The target is UDP-glucose 4-epimerase from Bacillota.

Target sequence: MKKANTYLFKKQILESKEITVTDSNMTRFMMTLSEAVDLTLEACVRAQGGEIFVLKMPVICLKDLVDVTIEEVSKKYNVNSEEIKIKEIGLRPGEKLYEELMTCEESKNAVELDRMFVIPSLYSNKFSGENEGAPLAKVQNYSSHNQIPLTKQELKELILKEEII

Starting nanobody, numbered sequentially along the chain: DVQLVESGGGVVQPGGSLRLSCVASGYSVSGLSVGWYRQAPGKEREKVAHINLYNNIDYADSAKGRFTISRDESKNTVYLQMNSLRPEDTAAYYCRAFSLTSPRIYWGQGTLVTVSS

Predicted structure:
């Protein structure tokens, strides 16, 4: 899903030199393919039944994603980056500037592991095995707007490593 | 598991100097993008300085010319040399690392810097 935004921006740069952006102040959680695979494998090993596993993910700012995409596509395809226009089209009804990873209510019974949170089964609030005795997560709203995003340079390095552009 | 431990904070007079240290464990600092952030009372945490995997350095405008970030791979440590300190530099200073391969952000617990006469 997040790779689709960079592919759309790349296409817009090359074909029309105009990128459409919902709102440059948006923040989103970023999950790489390799991380999604790792989460799935770890969850399979840990699962007892009925738990929800929530991956810890870095946050990105859409403005930085746009800036990095313009910069890197312009370099790769010899486009004059100063000719590229950004059109902000605004949020649609029901859209948010941020994403929620885990609500405050969900966090009340969640435990915190190194790479993820674990929300217990609805049928039991108790964990067993590996998850028993793990520290409780801080009770709060976990959202993309209350975390410091990756720097623009860190986002650039991640995009290039994952070959998204 | 990466852990970051800051040290070197303290009380200093305006115009003074401090060197902050961030010792990493669990990863080589050569494989991390490392930055220093600060949070003054009642303010949001803000970037001060950053050094990436290729040793490219970025400073906040408030730090340019006064602060120097550096990496010592032999001690697995990132330093922030702070010179010409001002009262507005008073804050908790945090080390932040980003591992490109996981990818994950790691924070230290912070070290307090107080600049007062």
């Amino acid at each position: 899903m997040k790779k689709a935004n960079t592919y759309l921006f790349k296409k817009q740069i090359l074909e029309s030199k105009e990128i459409t952006v919902t709102d440059s102040n948006m923040t989103r959680f970023m999950m790489t393919l390799s991380e999604a695979v790792d989460l799935t494998l770890e969850a399979c090993v840990r699962a007892q039944g009925g738990e929800i596993f929530v991956l810890k993910m870095p946050v990105i700012c859409l403005k930085d994603l746009v800036d990095v995409t313009i910069e890197e596509v312009s370099k790769k395809y010899n486009v004059n980056s100063e000719e590229i226009k950004i059109k902000e089209i605004g949020l649609r009804p029901g859209e948010k500037l941020y994403e929620e990873l885990m609500t405050c209510e969900e966090s009340k019974n969640a435990v915190e592991l190194d790479r993820m949170f674990v929300i217990p089964s609805l049928y039991s609030n108790k964990f067993s095995g590996e998850n028993e005795g793990a520290p409780l997560a801080k009770v709060q709203n976990y959202s993309s707007h209350n975390q410091i995003p990756l720097t623009k340079q860190e986002l650039k390095e991640l995009i290039l490593k994952e070959e998204i552009i | 598991d990466v852990q970051l431990v800051e040290s070197g904070g303290g009380v200093v007079q305006p115009g003074g100097s401090l060197r902050l240290s961030c010792v990493a464990s669990g990863y080589s600092v050569s494989g991390l993008s490392v930055g220093w952030y600060r949070q003054a009372p009642g303010k949001e945490r803000e970037k001060v300085a950053h050094i990436n995997l290729y040793n490219n350095i970025d400073y906040a405008d408030s730090a340019k010319g006064r602060f120097t970030i550096s990496r010592d791979e032999s001690k697995n440590t990132v330093y922030l040399q702070m010179n010409s300190l001002r009262p507005e530099d008073t804050a908790a200073y945090y080390c932040r690392a980003f591992s490109l391969t996981s990818p994950r952000i790691y924070w230290g617990q912070g070290t307090l810097v107080t600049v007062s006469s």

All structures and binding effects here are computed, not measured.

Problem: Could you tell me whether changing the binder's Ser102 to Gly and Ile105 to Thr improves affinity?

Solution: No, predicted affinity drops, so the starting design remains the parent sequence, the best so far. In its CDR3 loop, Ser102 makes a backbone hydrogen bond with target Arg115, and Ile105 rests on target Leu150. The mutant cannot be placed reliably, but glycine may loosen the loop, and threonine offers leucine less hydrophobic surface.

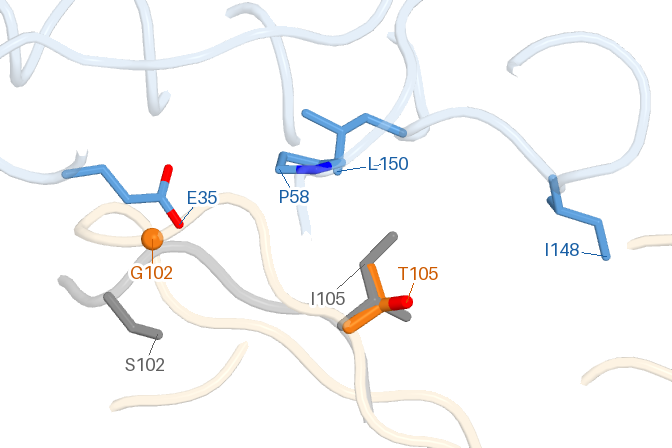
Ser102 to Gly and Ile105 to Thr overlaid on the parent pose, with old side chains gray, new ones orange, and target residues, including Pro58 and Leu150, blue. Throughout, dashed lines are the polar contacts of just the one model drawn; a bond that most other predictions lack is treated as absent in the text.

Problem: How do Leu100 to Phe and Ile105 to Leu change binding?

Solution: They erode predicted binding, and the parent sequence stays. Leu100 lies against Glu157, Leu158 and Lys161 on a target helix. Both replacements remain hydrophobic, so shape may be the trouble, though the mutant's pose is too uncertain to tell.

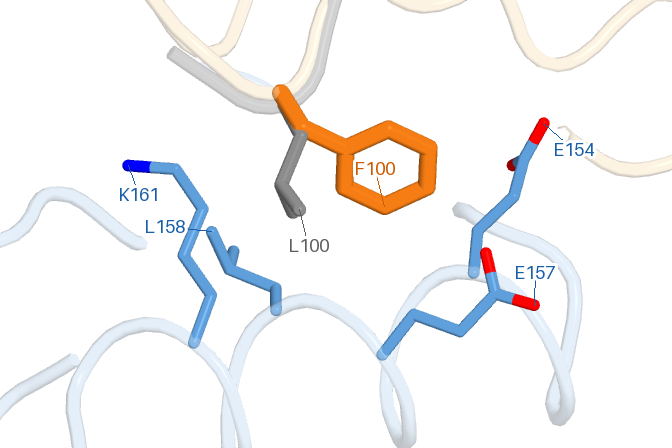
Leu100 to Phe beside target Glu157, Leu158 and Lys161.

Problem: Are Asn52 to Trp, Arg104 to Lys and Ile105 to Arg likely to be harmful?

Solution: Yes, they are predicted to hurt and are dropped. Asn52, in CDR2, hydrogen bonds to target Glu157, while Arg104 forms a salt bridge with target Asp114. No dependable pose emerges. Tryptophan may be too bulky, and arginine at 105 would put a charge beside the target's nonpolar Leu150.

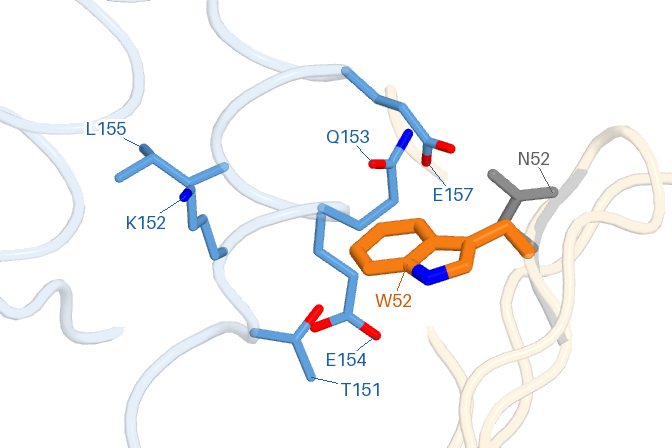
Asn52 to Trp overlaid on the parent pose near target Gln153 and Glu157.

Problem: Would Ser33 to Tyr with Tyr54 to Phe improve affinity?

Solution: No, computed affinity falls, and the parent sequence stands. Ser33, in CDR1, hydrogen bonds to target Glu154, and Tyr54, in CDR2, only grazes target Glu157. One hydroxyl moves far outward and the other disappears, but without a trustworthy pose, neither can be blamed.

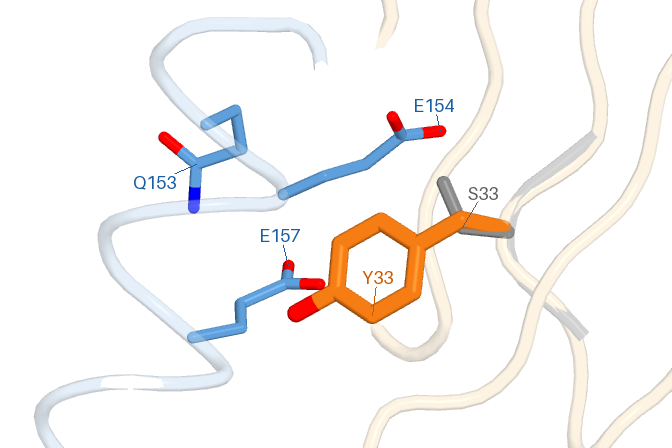
Ser33 to Tyr overlaid on the parent pose beside target Gln153, Glu154 and Glu157.

Problem: What do Ser33 to Phe and Thr101 to Asp do to binding?

Solution: They greatly boost predicted binding, and this mutant becomes the parent sequence. Phe33 gives up serine's hydrogen bond but spreads across target Gln153, Glu154 and Glu157, whose side chains have carbon stretches that a ring can lie on. In CDR3, Asp101 turns a glancing contact with target Lys161 into a salt bridge.

The backbone of Leu100 also gains a hydrogen bond to that lysine, while Asn52 loses its bond to target Glu157. Either replacement could drive the gain, but evidently an aromatic ring can fit at 33.

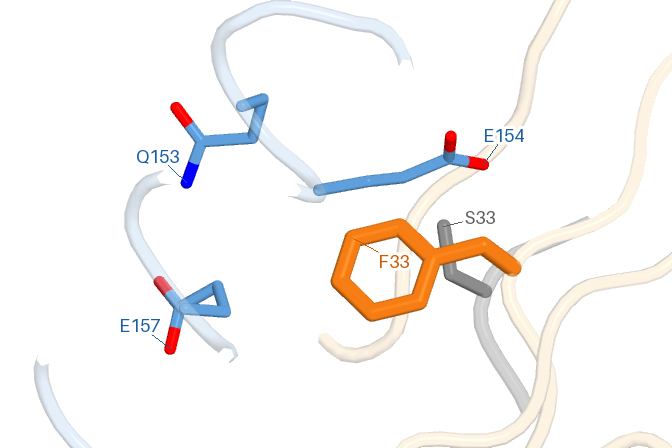
Ser33 to Phe beside target Gln153, Glu154 and Glu157.

Problem: Is combining Phe33 to Arg, Phe98 to Trp and Ile105 to Tyr likely to do harm?

Solution: Yes, the predicted loss is large, and the mutant is discarded. Phe98, in CDR3, sits on target Leu150 and Glu154, so all three replacements disturb existing packing. The pose is unresolved. Larger rings may crowd Leu150, and any attraction between Arg33 and the target's glutamates does not rescue the combination.

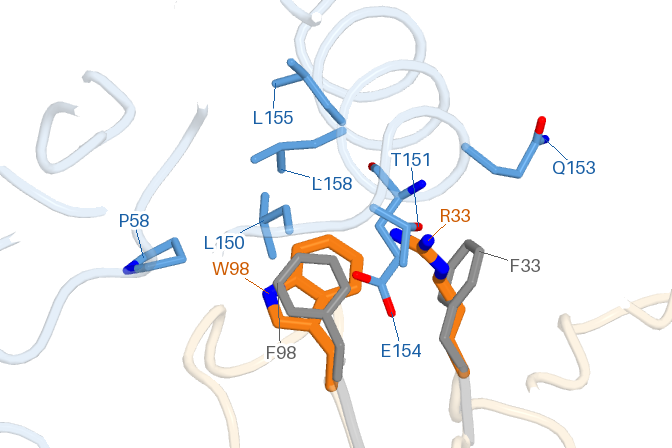
Phe33 to Arg and Phe98 to Trp overlaid on the parent pose near target Leu150, Gln153 and Glu154.

Problem: Can you say whether Ser102 to Ala, Pro103 to Thr and Arg104 to Gln improve affinity?

Solution: Yes, predicted affinity improves, giving a new parent sequence. Ala102 restores the backbone bond to target Arg115, which Ser102 had lost in the previous parent. Thr103 keeps proline's packing on target Glu35 and Leu158, reaches Pro58, and hydrogen bonds to Glu35.

Arg104 paired with target Asp114 but also sat near the positive Lys56 and Arg115. Neutral Gln104 bonds to the backbone of Lys56 instead, plausibly relieving repulsion. The combination gains even though Asp101 loses its salt bridge and the binder's His50 slips off target Thr151.

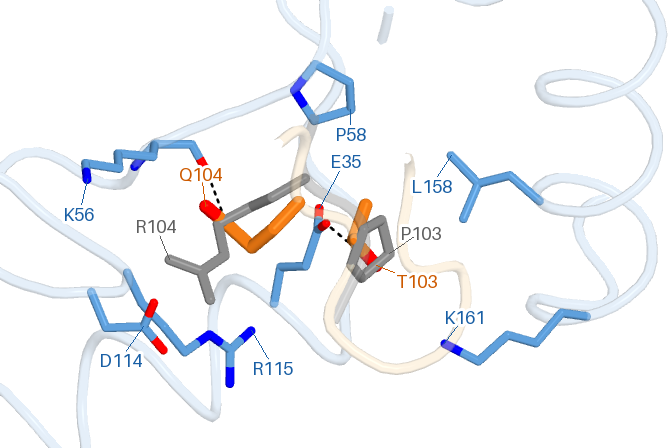
Pro103 to Thr and Arg104 to Gln among target Glu35, Lys56, Pro58, Asp114 and Arg115.

Problem: How does binding respond to Arg96 to Thr and Leu100 to Phe?

Solution: Predicted binding erodes badly, so neither is kept. Arg96, in CDR3, forms a salt bridge with target Glu154 that short, neutral threonine cannot reproduce. Phe100 again appears in a mutant with no settled pose, though it has never been tested alone.

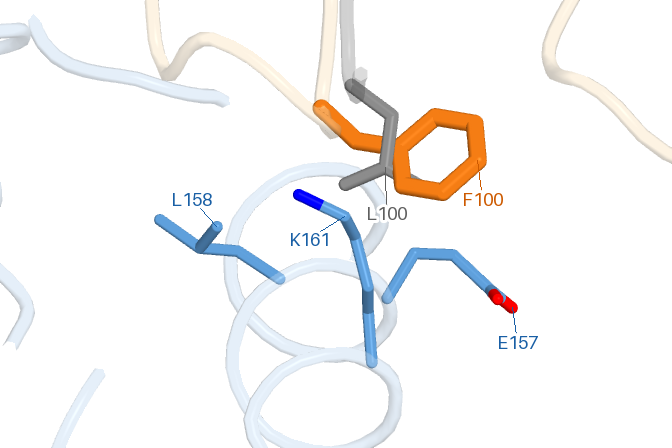
Leu100 to Phe overlaid on the parent pose beside target Glu157, Leu158 and Lys161.

Problem: Are Leu100 to Pro and Tyr106 to Pro likely to hurt binding?

Solution: Yes, severely in the prediction, and the parent sequence is unchanged. Leu100 engages the target helix through both side chain and backbone, whereas Tyr106 merely brushes target Asp114. Two prolines could distort CDR3, although no credible pose is available to show it.

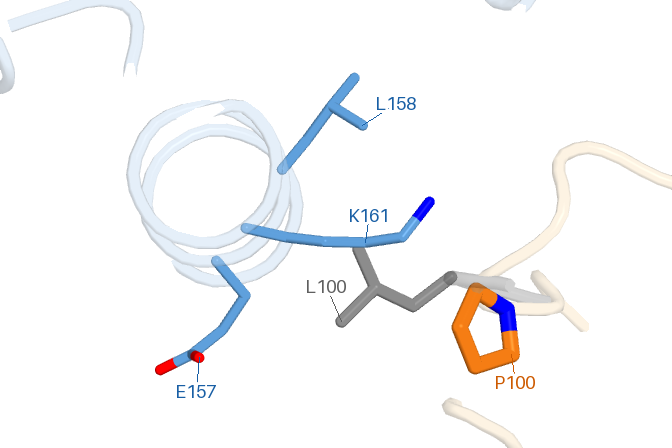
Leu100 to Pro overlaid on the parent pose beside target Glu157, Leu158 and Lys161.

Problem: Do Leu100 to Met, Asp101 to Gln and Gln104 to Ser raise affinity?

Solution: No, modelled affinity drops, and all three are set aside. Met100 preserves leucine's contacts, Gln101 is as marginal against target Lys161 as aspartate was, and His50 returns to target Thr151. The visible loss is at 104, where serine no longer bonds to the backbone of target Lys56 and only skims Arg115. Its shorter reach is a plausible cause.

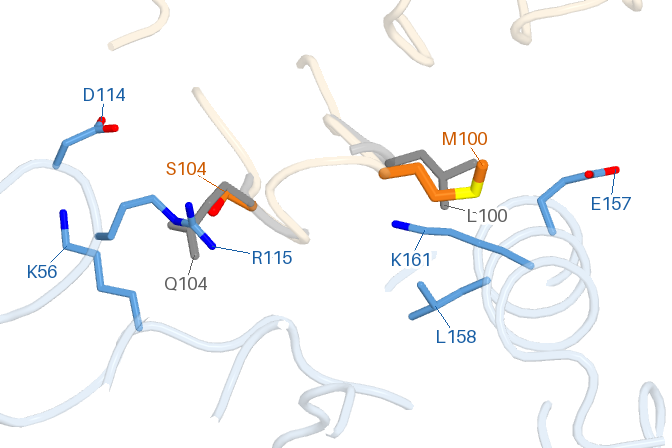
Leu100 to Met and Gln104 to Ser near target Lys56, Arg115, Leu158 and Lys161.

Problem: What effect do Asn52 to Asp and Asp101 to Ser have on binding?

Solution: They boost predicted binding, and the mutant takes over as parent sequence. Ser101 makes a backbone hydrogen bond with target Lys161, which Asp101 was hardly touching. Asp52, like asparagine, only grazes target Gln153, so its own contacts explain little. Nearby in CDR2, His50 gains packing on target Thr151 and a hydrogen bond to Glu154, suggesting a subtle reseating.

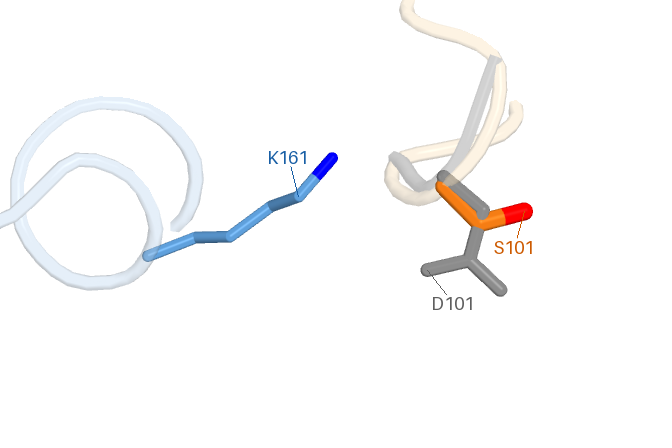
Asp101 to Ser beside target Lys161.

Problem: Are Arg96 to Gln and Thr103 to Glu likely to be damaging?

Solution: Yes, the expected damage is large, and the parent sequence holds. Glutamine removes the charge that pairs with target Glu154, while Glu103 would bring a negative charge toward target Glu35 and the nonpolar Pro58 and Leu158. Either could matter, as the mutant's placement is unclear.

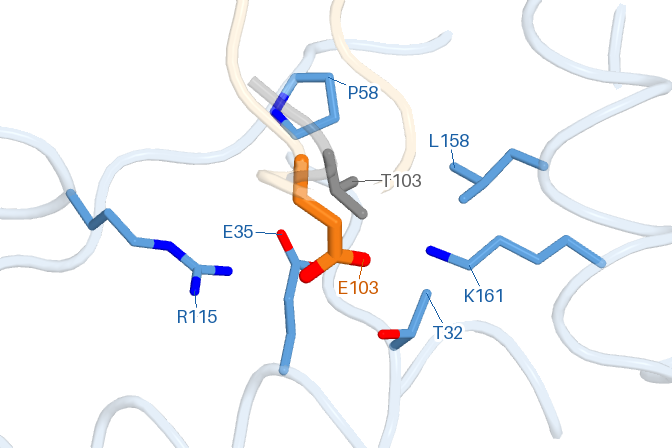
Thr103 to Glu overlaid on the parent pose near target Glu35, Pro58 and Leu158.

Problem: Does affinity improve with Phe33 to Ser, Ser101 to Thr and Ile105 to Lys?

Solution: No, predicted affinity drops sharply, and the mutant is rejected. Two replacements restore starting residues, removing the ring from the target helix and perhaps disturbing the backbone bond to target Lys161. Lysine adds a charge where Ile105 now nestles against target Pro58 and Leu150. No convincing pose separates these effects.

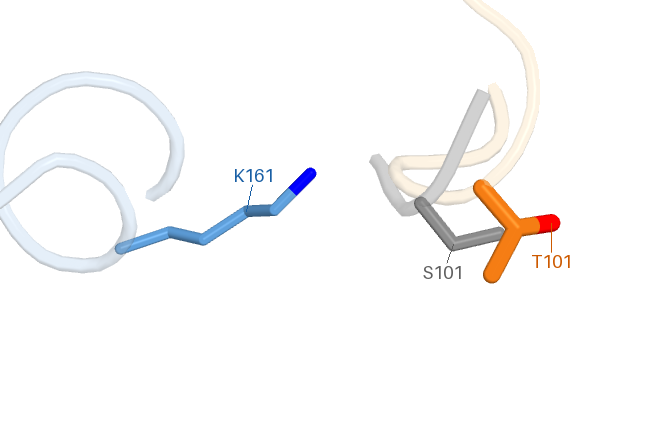
Ser101 to Thr overlaid on the parent pose beside target Lys161.

Problem: How do Phe33 to Ile and Leu100 to Pro alter binding?

Solution: They erode predicted binding heavily and are not adopted. The binder shifts: Ile33 lands on target Asn146, Gln147 and Ile148, and Pro100 on His145. His50 loses its hold on target Thr151 and Glu154, and Ser101 its bond to Lys161. This suggests that Phe33, Leu100 or both anchor the binder on the helix.

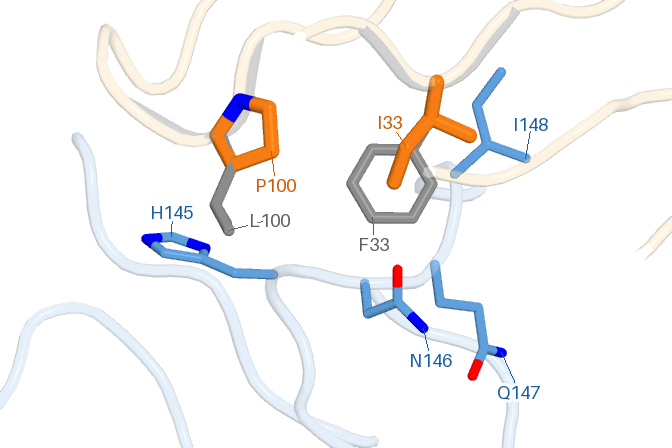
Phe33 to Ile and Leu100 to Pro, with the old binder overlaid on the new pose, near target His145, Asn146, Gln147 and Ile148.

Problem: Would Asp52 to Leu and Tyr54 to Ile be likely to harm binding?

Solution: Yes, the computed loss is large, so the parent sequence is retained. Asp52 has little contact with the target, but Tyr54 now lies against target Glu157 and hydrogen bonds to it. Isoleucine lacks both ring and hydroxyl, a reasonable explanation that the uncertain pose cannot confirm.

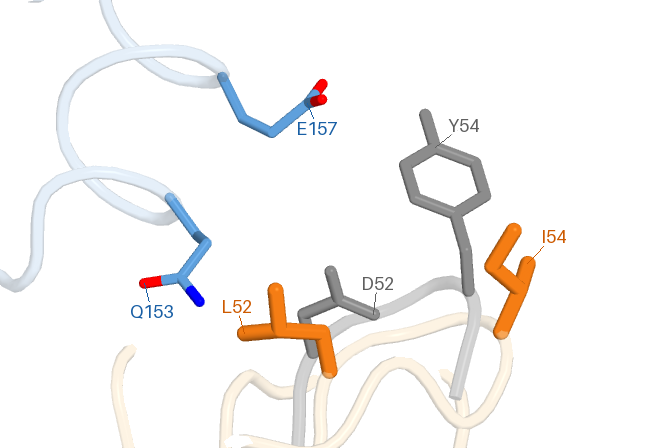
Asp52 to Leu and Tyr54 to Ile overlaid on the parent pose near target Gln153 and Glu157.

The best design carries Ser33 to Phe, Asn52 to Asp, Thr101 to Ser, Ser102 to Ala, Pro103 to Thr and Arg104 to Gln. It has a confidently modelled interface and is predicted to bind far better than the start.

Final sequence: DVQLVESGGGVVQPGGSLRLSCVASGYSVSGLFVGWYRQAPGKEREKVAHIDLYNNIDYADSAKGRFTISRDESKNTVYLQMNSLRPEDTAAYYCRAFSLSATQIYWGQGTLVTVSS

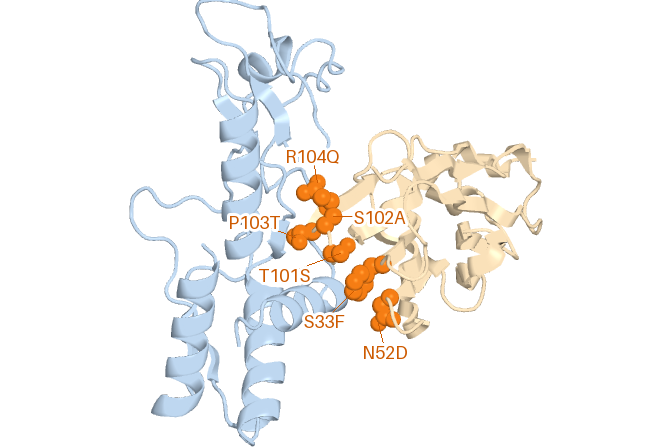
The final complex, with the target pale blue, the binder pale orange and side chains that differ from the start as orange spheres.

Since replacements always came in groups, preferences at single positions are inferences. The predictions favor a binder that covers the target helix from Gln153 to Lys161 with a phenyl ring at 33 and leucine at 100, while Arg96 and His50 meet target Glu154 and Tyr54 meets Glu157. They also favor hydrophobic packing, with Phe98 and Ile105 on target Leu150 and framework residues Tyr37, Arg45 and Trp107 around target Ile148.

Along CDR3, the preference is for small residues at 101 and 102, whose backbones bond to target Lys161 and Arg115, a compact threonine at 103, and a neutral polar side chain at 104 long enough to reach target Lys56. The predictions discourage removing the charge at 96, placing proline or phenylalanine at 100, adding negative charge at 103, putting charge or bulk at 105, and losing the tyrosine at 54.